# Fitting a minibinder to a terminase large subunit domain

A phenylalanine juts from a helix of the target, flanked by small side chains and two loops. That target is a terminase large subunit domain-containing protein from Pseudomonadota, and its partner was a 71-residue minibinder. All structures and effects on binding described here came from computation, so they are plausible estimates and not measurements.

Target sequence: MLAANRVGKTVAGAFETANHALGEYPDFWPGHRFDGPVRIWAAGERAETVRDILQAELLGPPGSFGTGMLPKKSIVRVTARRGIPDAIQDIYVKRKDGGQSVIQFKSFEAGIEAFMGTSQDFIWLDEEPPLDVYTECLMRTMTTRGLVLCTFTPLLGLSDVVKHFMPGGQIPADQEPILDALLAA

Starting binder: MTKLELYSEAMKKAYKKLEKKGITEYTLEEMLEEGDYVYLTFRTPKGKVTHRFLYDSKKNKIYGFAPIEIK

The binder approached the target with its first helix and first strand. Each mutant was made from, and compared with, the baseline, meaning the best design up to that point.

## Thr27→Ser

Binder Thr27, on the first strand, had no lasting contact with the target. Owing to Thr27→Ser, the complex was predicted to be neither stronger nor weaker, and the baseline stayed. The pose shifted, with Ser27 grazing target Met166 and binder Glu29 meeting target Lys9. The missing methyl group apparently mattered little.

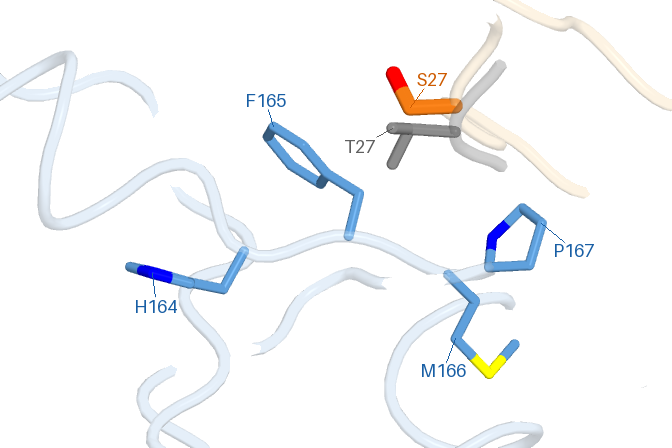
Thr27→Ser near target His164, Phe165, Met166 and Pro167, with the old side chain gray, the new one orange and target residues blue. Here and below, any dashes link polar atoms that lie close in one sampled model; the text counts only contacts that most of the models share.

## Met31→Leu

Binder Met31, on the same strand, lay against target Val11, Ala12 and Phe15 and made a backbone-to-backbone hydrogen bond with Gly8. The sequence containing Met31→Leu was predicted to bind more loosely and was dropped. No reliable pose emerged. Leucine is also hydrophobic, but its branched side chain may fit this helix face less well than slender, flexible methionine.

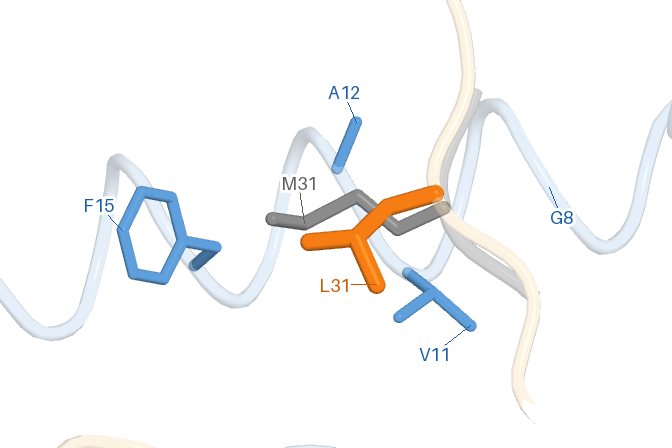
Met31→Leu beside target Gly8, Val11, Ala12 and Phe15.

## Leu4→Phe, Met11→Leu and Leu32→Phe

On the binder helix, Leu4 touched target Phe15, Met69 and Pro71, while Met11 touched Phe15 and Phe28. Binder Leu32, on the strand, met target Val7. Compared with the baseline, this mutant showed a loss of predicted affinity and was not kept.

In a shifted pose, Phe4 left target Met69 but reached Ala18, Asn19, Leu22 and Glu24. Leu11 retained only target Phe15, and Phe32 moved to Gly8. Gains at one position may have been outweighed at the others.

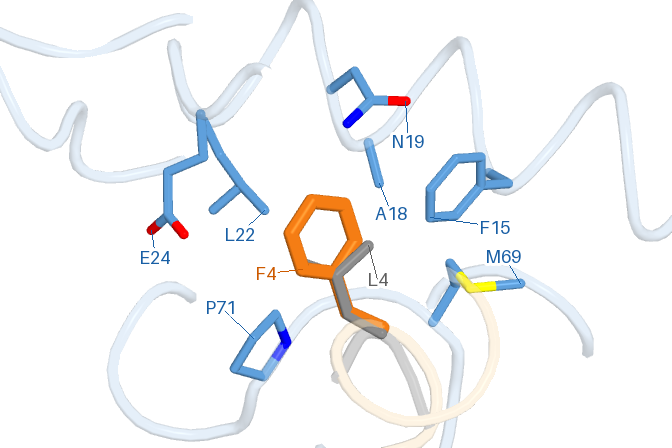
Leu4→Phe among target Phe15, Ala18, Asn19, Leu22, Glu24, Met69 and Pro71.

## Tyr15→Thr, Glu29→Leu and Glu30→Tyr

Binder Tyr15, on the helix, rested on target Phe28 and Pro30. On the strand, Glu29 brushed target Gly8, Lys9 and Ala12, and Glu30 touched Gly8. With these mutations, the binder's modelled hold loosened greatly, and they were discarded. The complex had no dependable arrangement. Losing an aromatic ring against the target loop was a plausible cause, though none of the mutations was isolated.

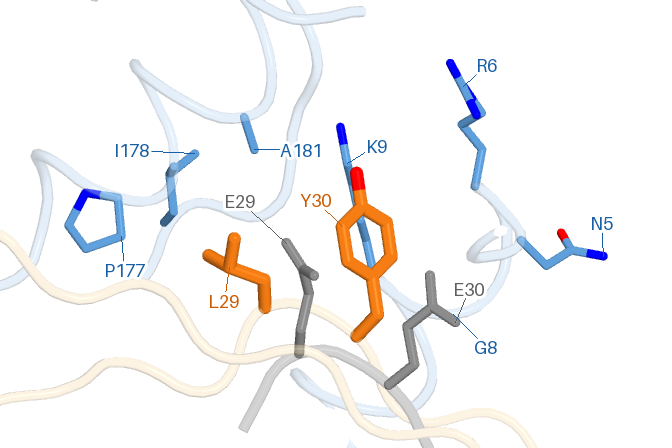
Glu30→Tyr and Glu29→Leu near target Asn5, Arg6, Gly8 and Lys9.

## Lys3→Arg, Met31→Glu and Arg43→His

Binder Lys3, on the helix, touched target Gly68 and Met69, and Met31 covered Val11, Ala12 and Phe15. Arg43, on the binder's second strand, formed a salt bridge with target Asp160. This combination tended to worsen predicted binding, so the baseline stood. Its placement was uncertain. A carboxylate on a nonpolar patch could have been costly, as could replacing arginine with mostly uncharged histidine.

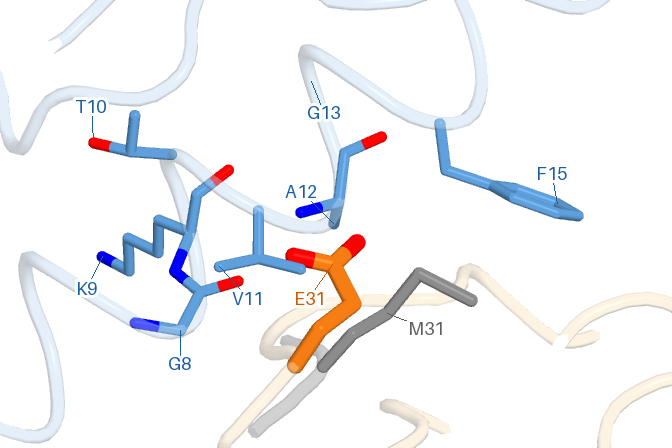
Met31→Glu, laid onto the baseline pose, near target Gly8, Val11, Ala12 and Phe15.

## Tyr7→His, Glu30→Asp and Met31→Tyr

Binder Tyr7, on the helix, contacted target Val11, Phe15 and Met69. Glu30 and Met31 both met target Gly8, with Met31 extending to Val11, Ala12 and Phe15. Owing to these mutations, the modelled complex weakened sharply, and the mutant was set aside. No trustworthy pose was found. A more polar ring at position 7 and a bulkier one at 31 may together have disturbed the hydrophobic center.

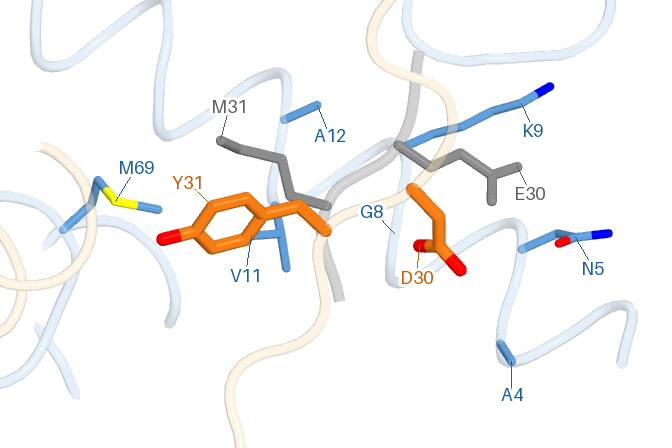
Met31→Tyr and Glu30→Asp, laid onto the baseline pose, near target Asn5, Gly8, Val11 and Ala12.

## Lys12→Met and Met31→Val

Binder Lys12 leaned from the helix onto target Phe28, while Met31 sat over Val11, Ala12 and Phe15. The sequence containing both mutations was expected to bind much more loosely and was rejected. It could not be placed with confidence. Valine, short and branched, probably could not match methionine's reach, although the change at position 12 may have contributed.

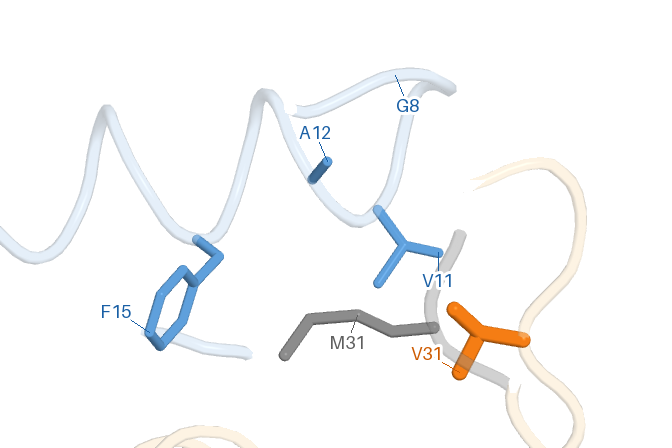
Met31→Val beside target Gly8, Val11, Ala12 and Phe15.

## Glu34→Gln and Leu40→Ile

Binder Glu34 and Leu40, on the first and second strands, had no persistent target contacts. Compared with the baseline, the binder carrying both mutations showed a gain in predicted affinity and became the new baseline.

The pose shifted, but neither new residue engaged the target, so direct contacts did not explain the gain. Removing a charge or adding strand-friendly isoleucine might have acted through the binder's own fold.

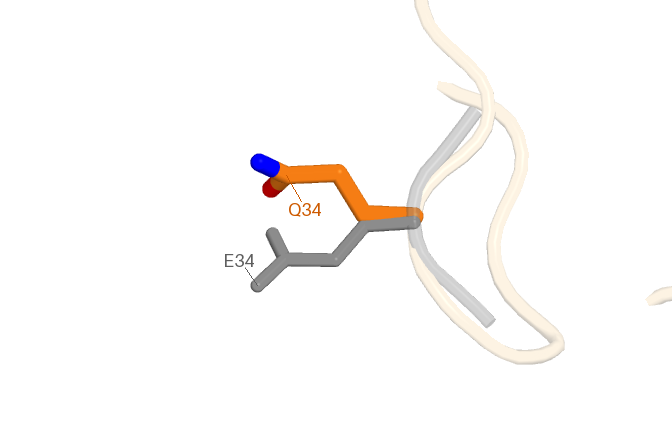
Glu34→Gln, with no target residue close enough to be drawn.

## Leu28→His and Glu30→Met

On the binder strand, Leu28 touched target Ala12, and Glu30 now lay against Gly8 and Lys9. With these mutations, the predicted hold loosened greatly, and neither was retained. No credible pose resulted. Polar histidine may have been a poor partner for alanine's methyl group, but the two effects could not be separated.

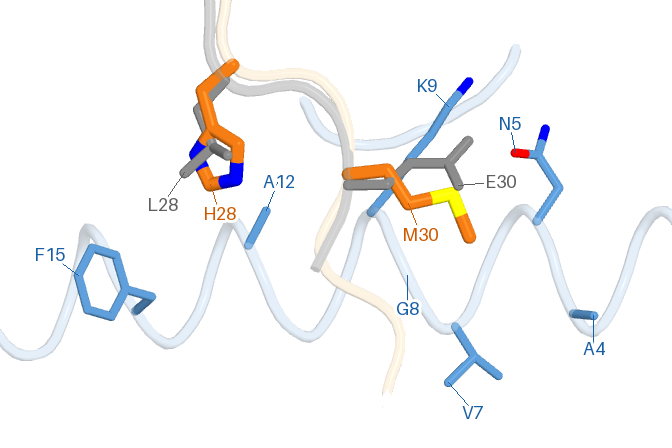
Glu30→Met and Leu28→His, laid onto the baseline pose, near target Asn5, Gly8, Lys9 and Ala12.

## Ser8→Met and Glu30→Tyr

Binder Ser8, on the helix, only skimmed target Phe15, Pro26 and Phe28, while Glu30 met Gly8 and Lys9. This pair tended to leave predicted binding about where it was, and the baseline was kept.

Met8 lay against target Phe15, Glu24, Tyr25 and Pro26. Tyr30 hydrogen-bonded to target Asn5 and to the backbone of Ala4 and Asn5. As the pose shifted, the binder helix gained contacts with target Pro26 and Asp27, but Met11 lost Phe28. Extra contacts thus brought no clear benefit. The result also suggested that Tyr15→Thr or Glu29→Leu lay behind the earlier decline involving Tyr30.

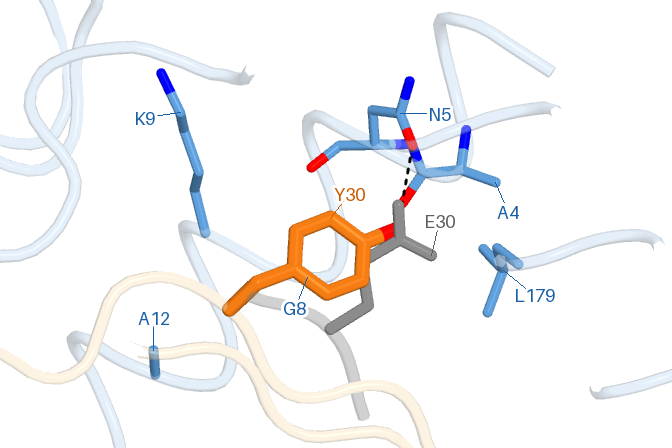
Glu30→Tyr near target Ala4, Asn5, Gly8 and Lys9.

## Tyr7→Phe, Met11→Lys and Glu29→Asp

Binder Tyr7 touched target Val11, Phe15 and Met69, Met11 touched Phe15 and Phe28, and Glu29 touched Lys9. Owing to these mutations, the computed complex weakened severely, and the baseline remained. The pose was unresolved. Lysine, which brought a charge to a spot between aromatic rings, was the likeliest suspect.

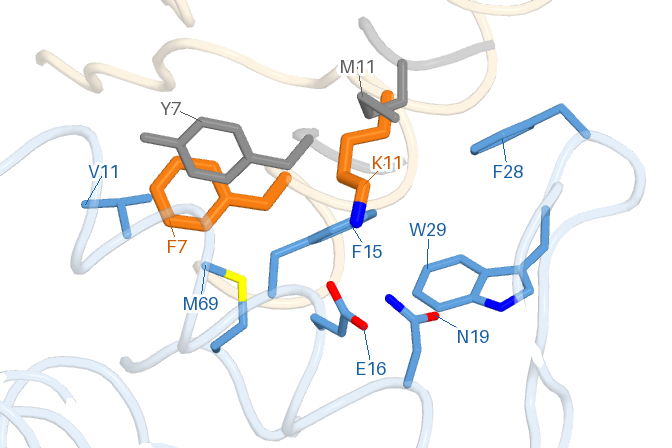
Tyr7→Phe and Met11→Lys, laid onto the baseline pose, near target Val11, Phe15, Phe28 and Met69.

## Tyr7→Glu, Leu28→Met and Glu29→Tyr

Binder Tyr7 covered target Val11, Phe15 and Met69, while Leu28 met Ala12 and Glu29 met Lys9. The sequence containing these mutations was predicted to bind far more loosely and was abandoned. No convincing arrangement appeared. Exchanging a ring for a carboxylate amid hydrophobic residues probably hurt, though the strand mutations could have shared the blame.

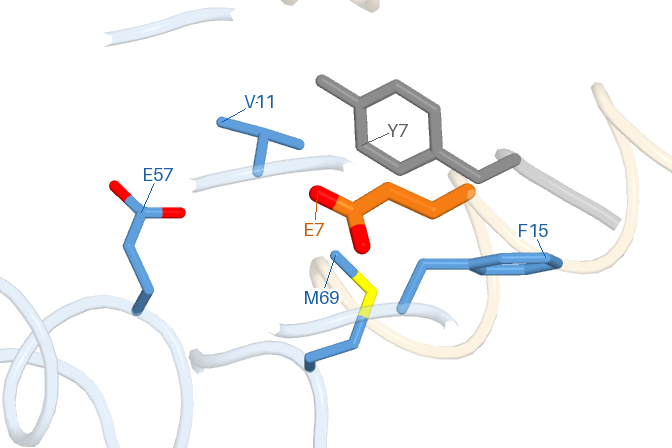
Tyr7→Glu, laid onto the baseline pose, near target Val11, Phe15, Glu57 and Met69.

## Met11→Ile

Binder Met11 reached from the helix to target Phe15 and Phe28. Compared with the baseline, the binder carrying Met11→Ile showed a large loss of predicted affinity and was dropped. It had no reliable pose. Since isoleucine is also nonpolar, shape seemed to matter. A long, uncharged, unbranched chain may fit best here, consistent with the declines in the mutants containing Leu11 or Lys11.

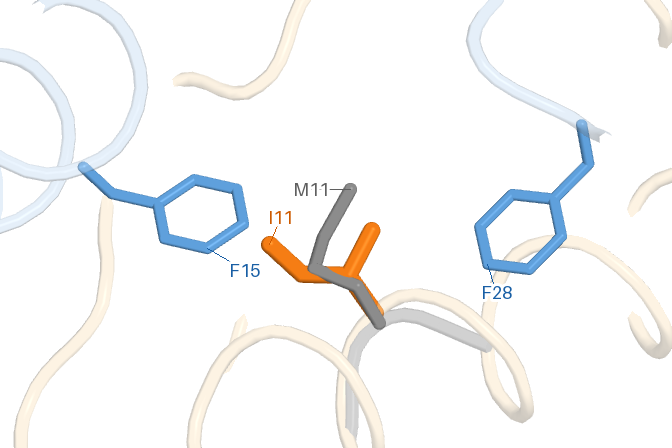
Met11→Ile beside target Phe15 and Phe28.

## Tyr7→Phe, Lys12→Arg and Met31→Trp

Binder Tyr7 and Met31 shared target Val11 and Phe15, and Lys12 rested on Phe28. With these mutations, the modelled hold loosened, and the baseline was unchanged.

Phe7 kept tyrosine's partners and added target Ala12. Arg12 formed a salt bridge with target Asp27, and binder Lys3 formed another with Glu57. However, Trp31 touched only target Val11 and lacked the backbone hydrogen bond to Gly8. In the shifted pose, binder Met11 also lost target Phe15. Tryptophan's bulk may have displaced the central packing, at a cost the salt bridges did not repay.

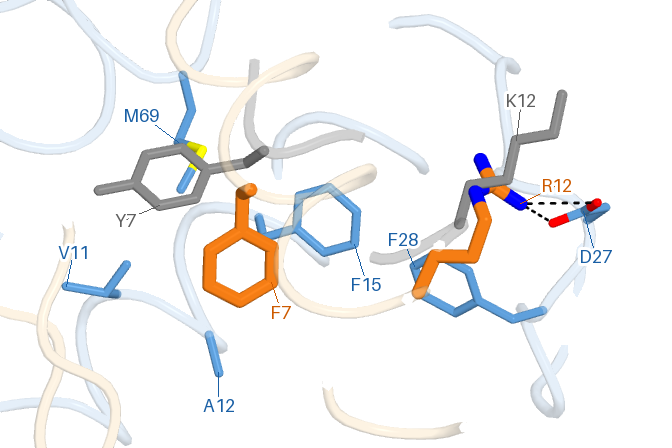
Tyr7→Phe and Lys12→Arg near target Val11, Ala12, Phe15, Asp27, Phe28 and Met69.

## Leu4→Phe

Binder Leu4, near the start of the helix, touched target Phe15, Met69 and Pro71. On its own, Leu4→Phe tended to improve predicted binding, and this mutant became the baseline.

The ring gave up target Met69, kept Phe15 and Pro71, and added Ala18, Asn19, Leu22 and Glu24, probably filling space that leucine left empty. The pose shifted, giving binder Lys12 a salt bridge with target Asp27 and moving Met11 from Phe28 to Pro26. In hindsight, Met11→Leu, Leu32→Phe or both had likely masked this benefit in the earlier combination.

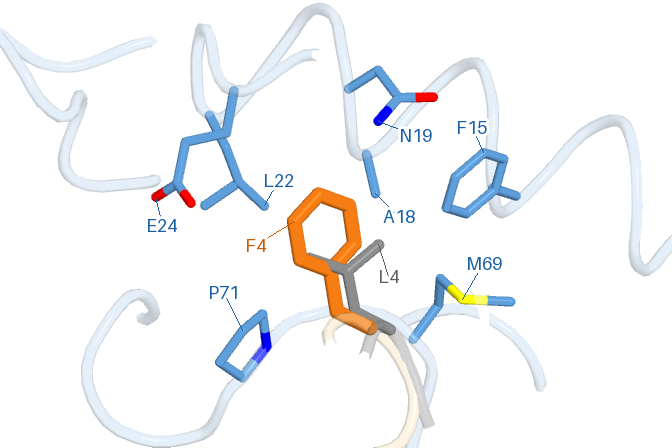
Leu4→Phe among target Phe15, Ala18, Asn19, Leu22, Glu24, Met69 and Pro71.

## Lys17→Glu, Glu19→Lys and Ser57→Lys

On the binder helix, Glu19 touched target Phe28. Nearby Lys17 and the binder's loop residue Ser57 had no stable target contacts. Owing to these mutations, the predicted complex strengthened, and all were carried forward.

Lys19 still lay on target Phe28, while Glu17 and Lys57 stayed clear of the target. Binder Lys3 regained an earlier contact with target Gly68, but Met11 lost Pro26 and Lys12 lost its salt bridge. These contacts offered no clear explanation, though the altered charge pattern may have helped.

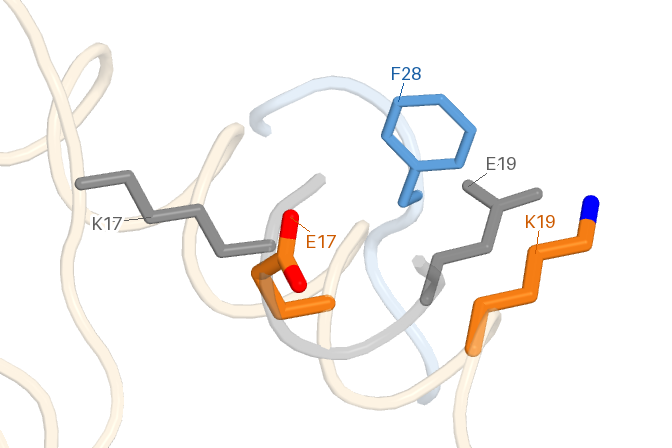
Glu19→Lys and Lys17→Glu, shown with target Phe28.

## The resulting design

The best design combined Leu4→Phe, Lys17→Glu, Glu19→Lys, Glu34→Gln, Leu40→Ile and Ser57→Lys. It was predicted to bind far better than the starting binder, with a confidently modelled interface.

Final binder: MTKFELYSEAMKKAYKELKKKGITEYTLEEMLEQGDYVYITFRTPKGKVTHRFLYDKKKNKIYGFAPIEIK

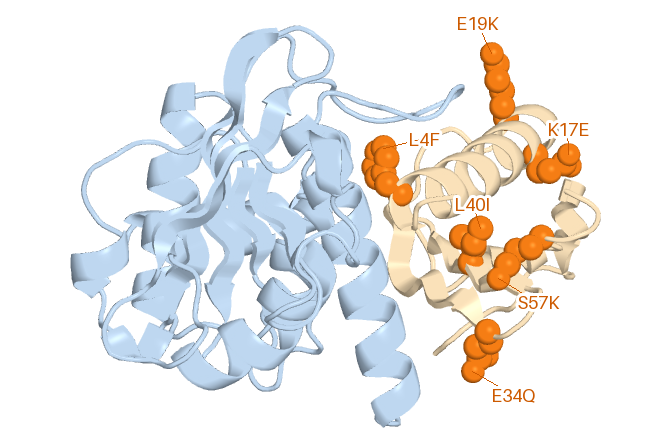
The whole final complex, with the target pale blue, the binder pale orange and side chains that differ from the start as orange spheres.

## What this target wants from a binder

The predictions favored a hydrophobic cluster around target Phe15, built from binder Phe4, Tyr7, Met11 and Met31. Position 4 preferred an aromatic ring to leucine. Positions 11 and 31 did best with methionine, and the backbone at 31 hydrogen-bonded to target Gly8. The case for a ring at position 7 was less direct, as it only changed alongside other mutations.

Around this center, the favored design laid binder Tyr15 across the target loop from Pro26 to Pro30, with Lys12, Lys16 and Lys19 against Phe28. Binder Leu28 covered target Ala12. Positions 8, 27 and 30 appeared more tolerant.

The predictions argued against branched side chains at 11 and 31 and, more tentatively, against bulky rings at 31 or charges within the cluster. Added contacts and salt bridges did not guarantee better computed binding, whereas some mutations at or beyond the rim of the interface accompanied gains.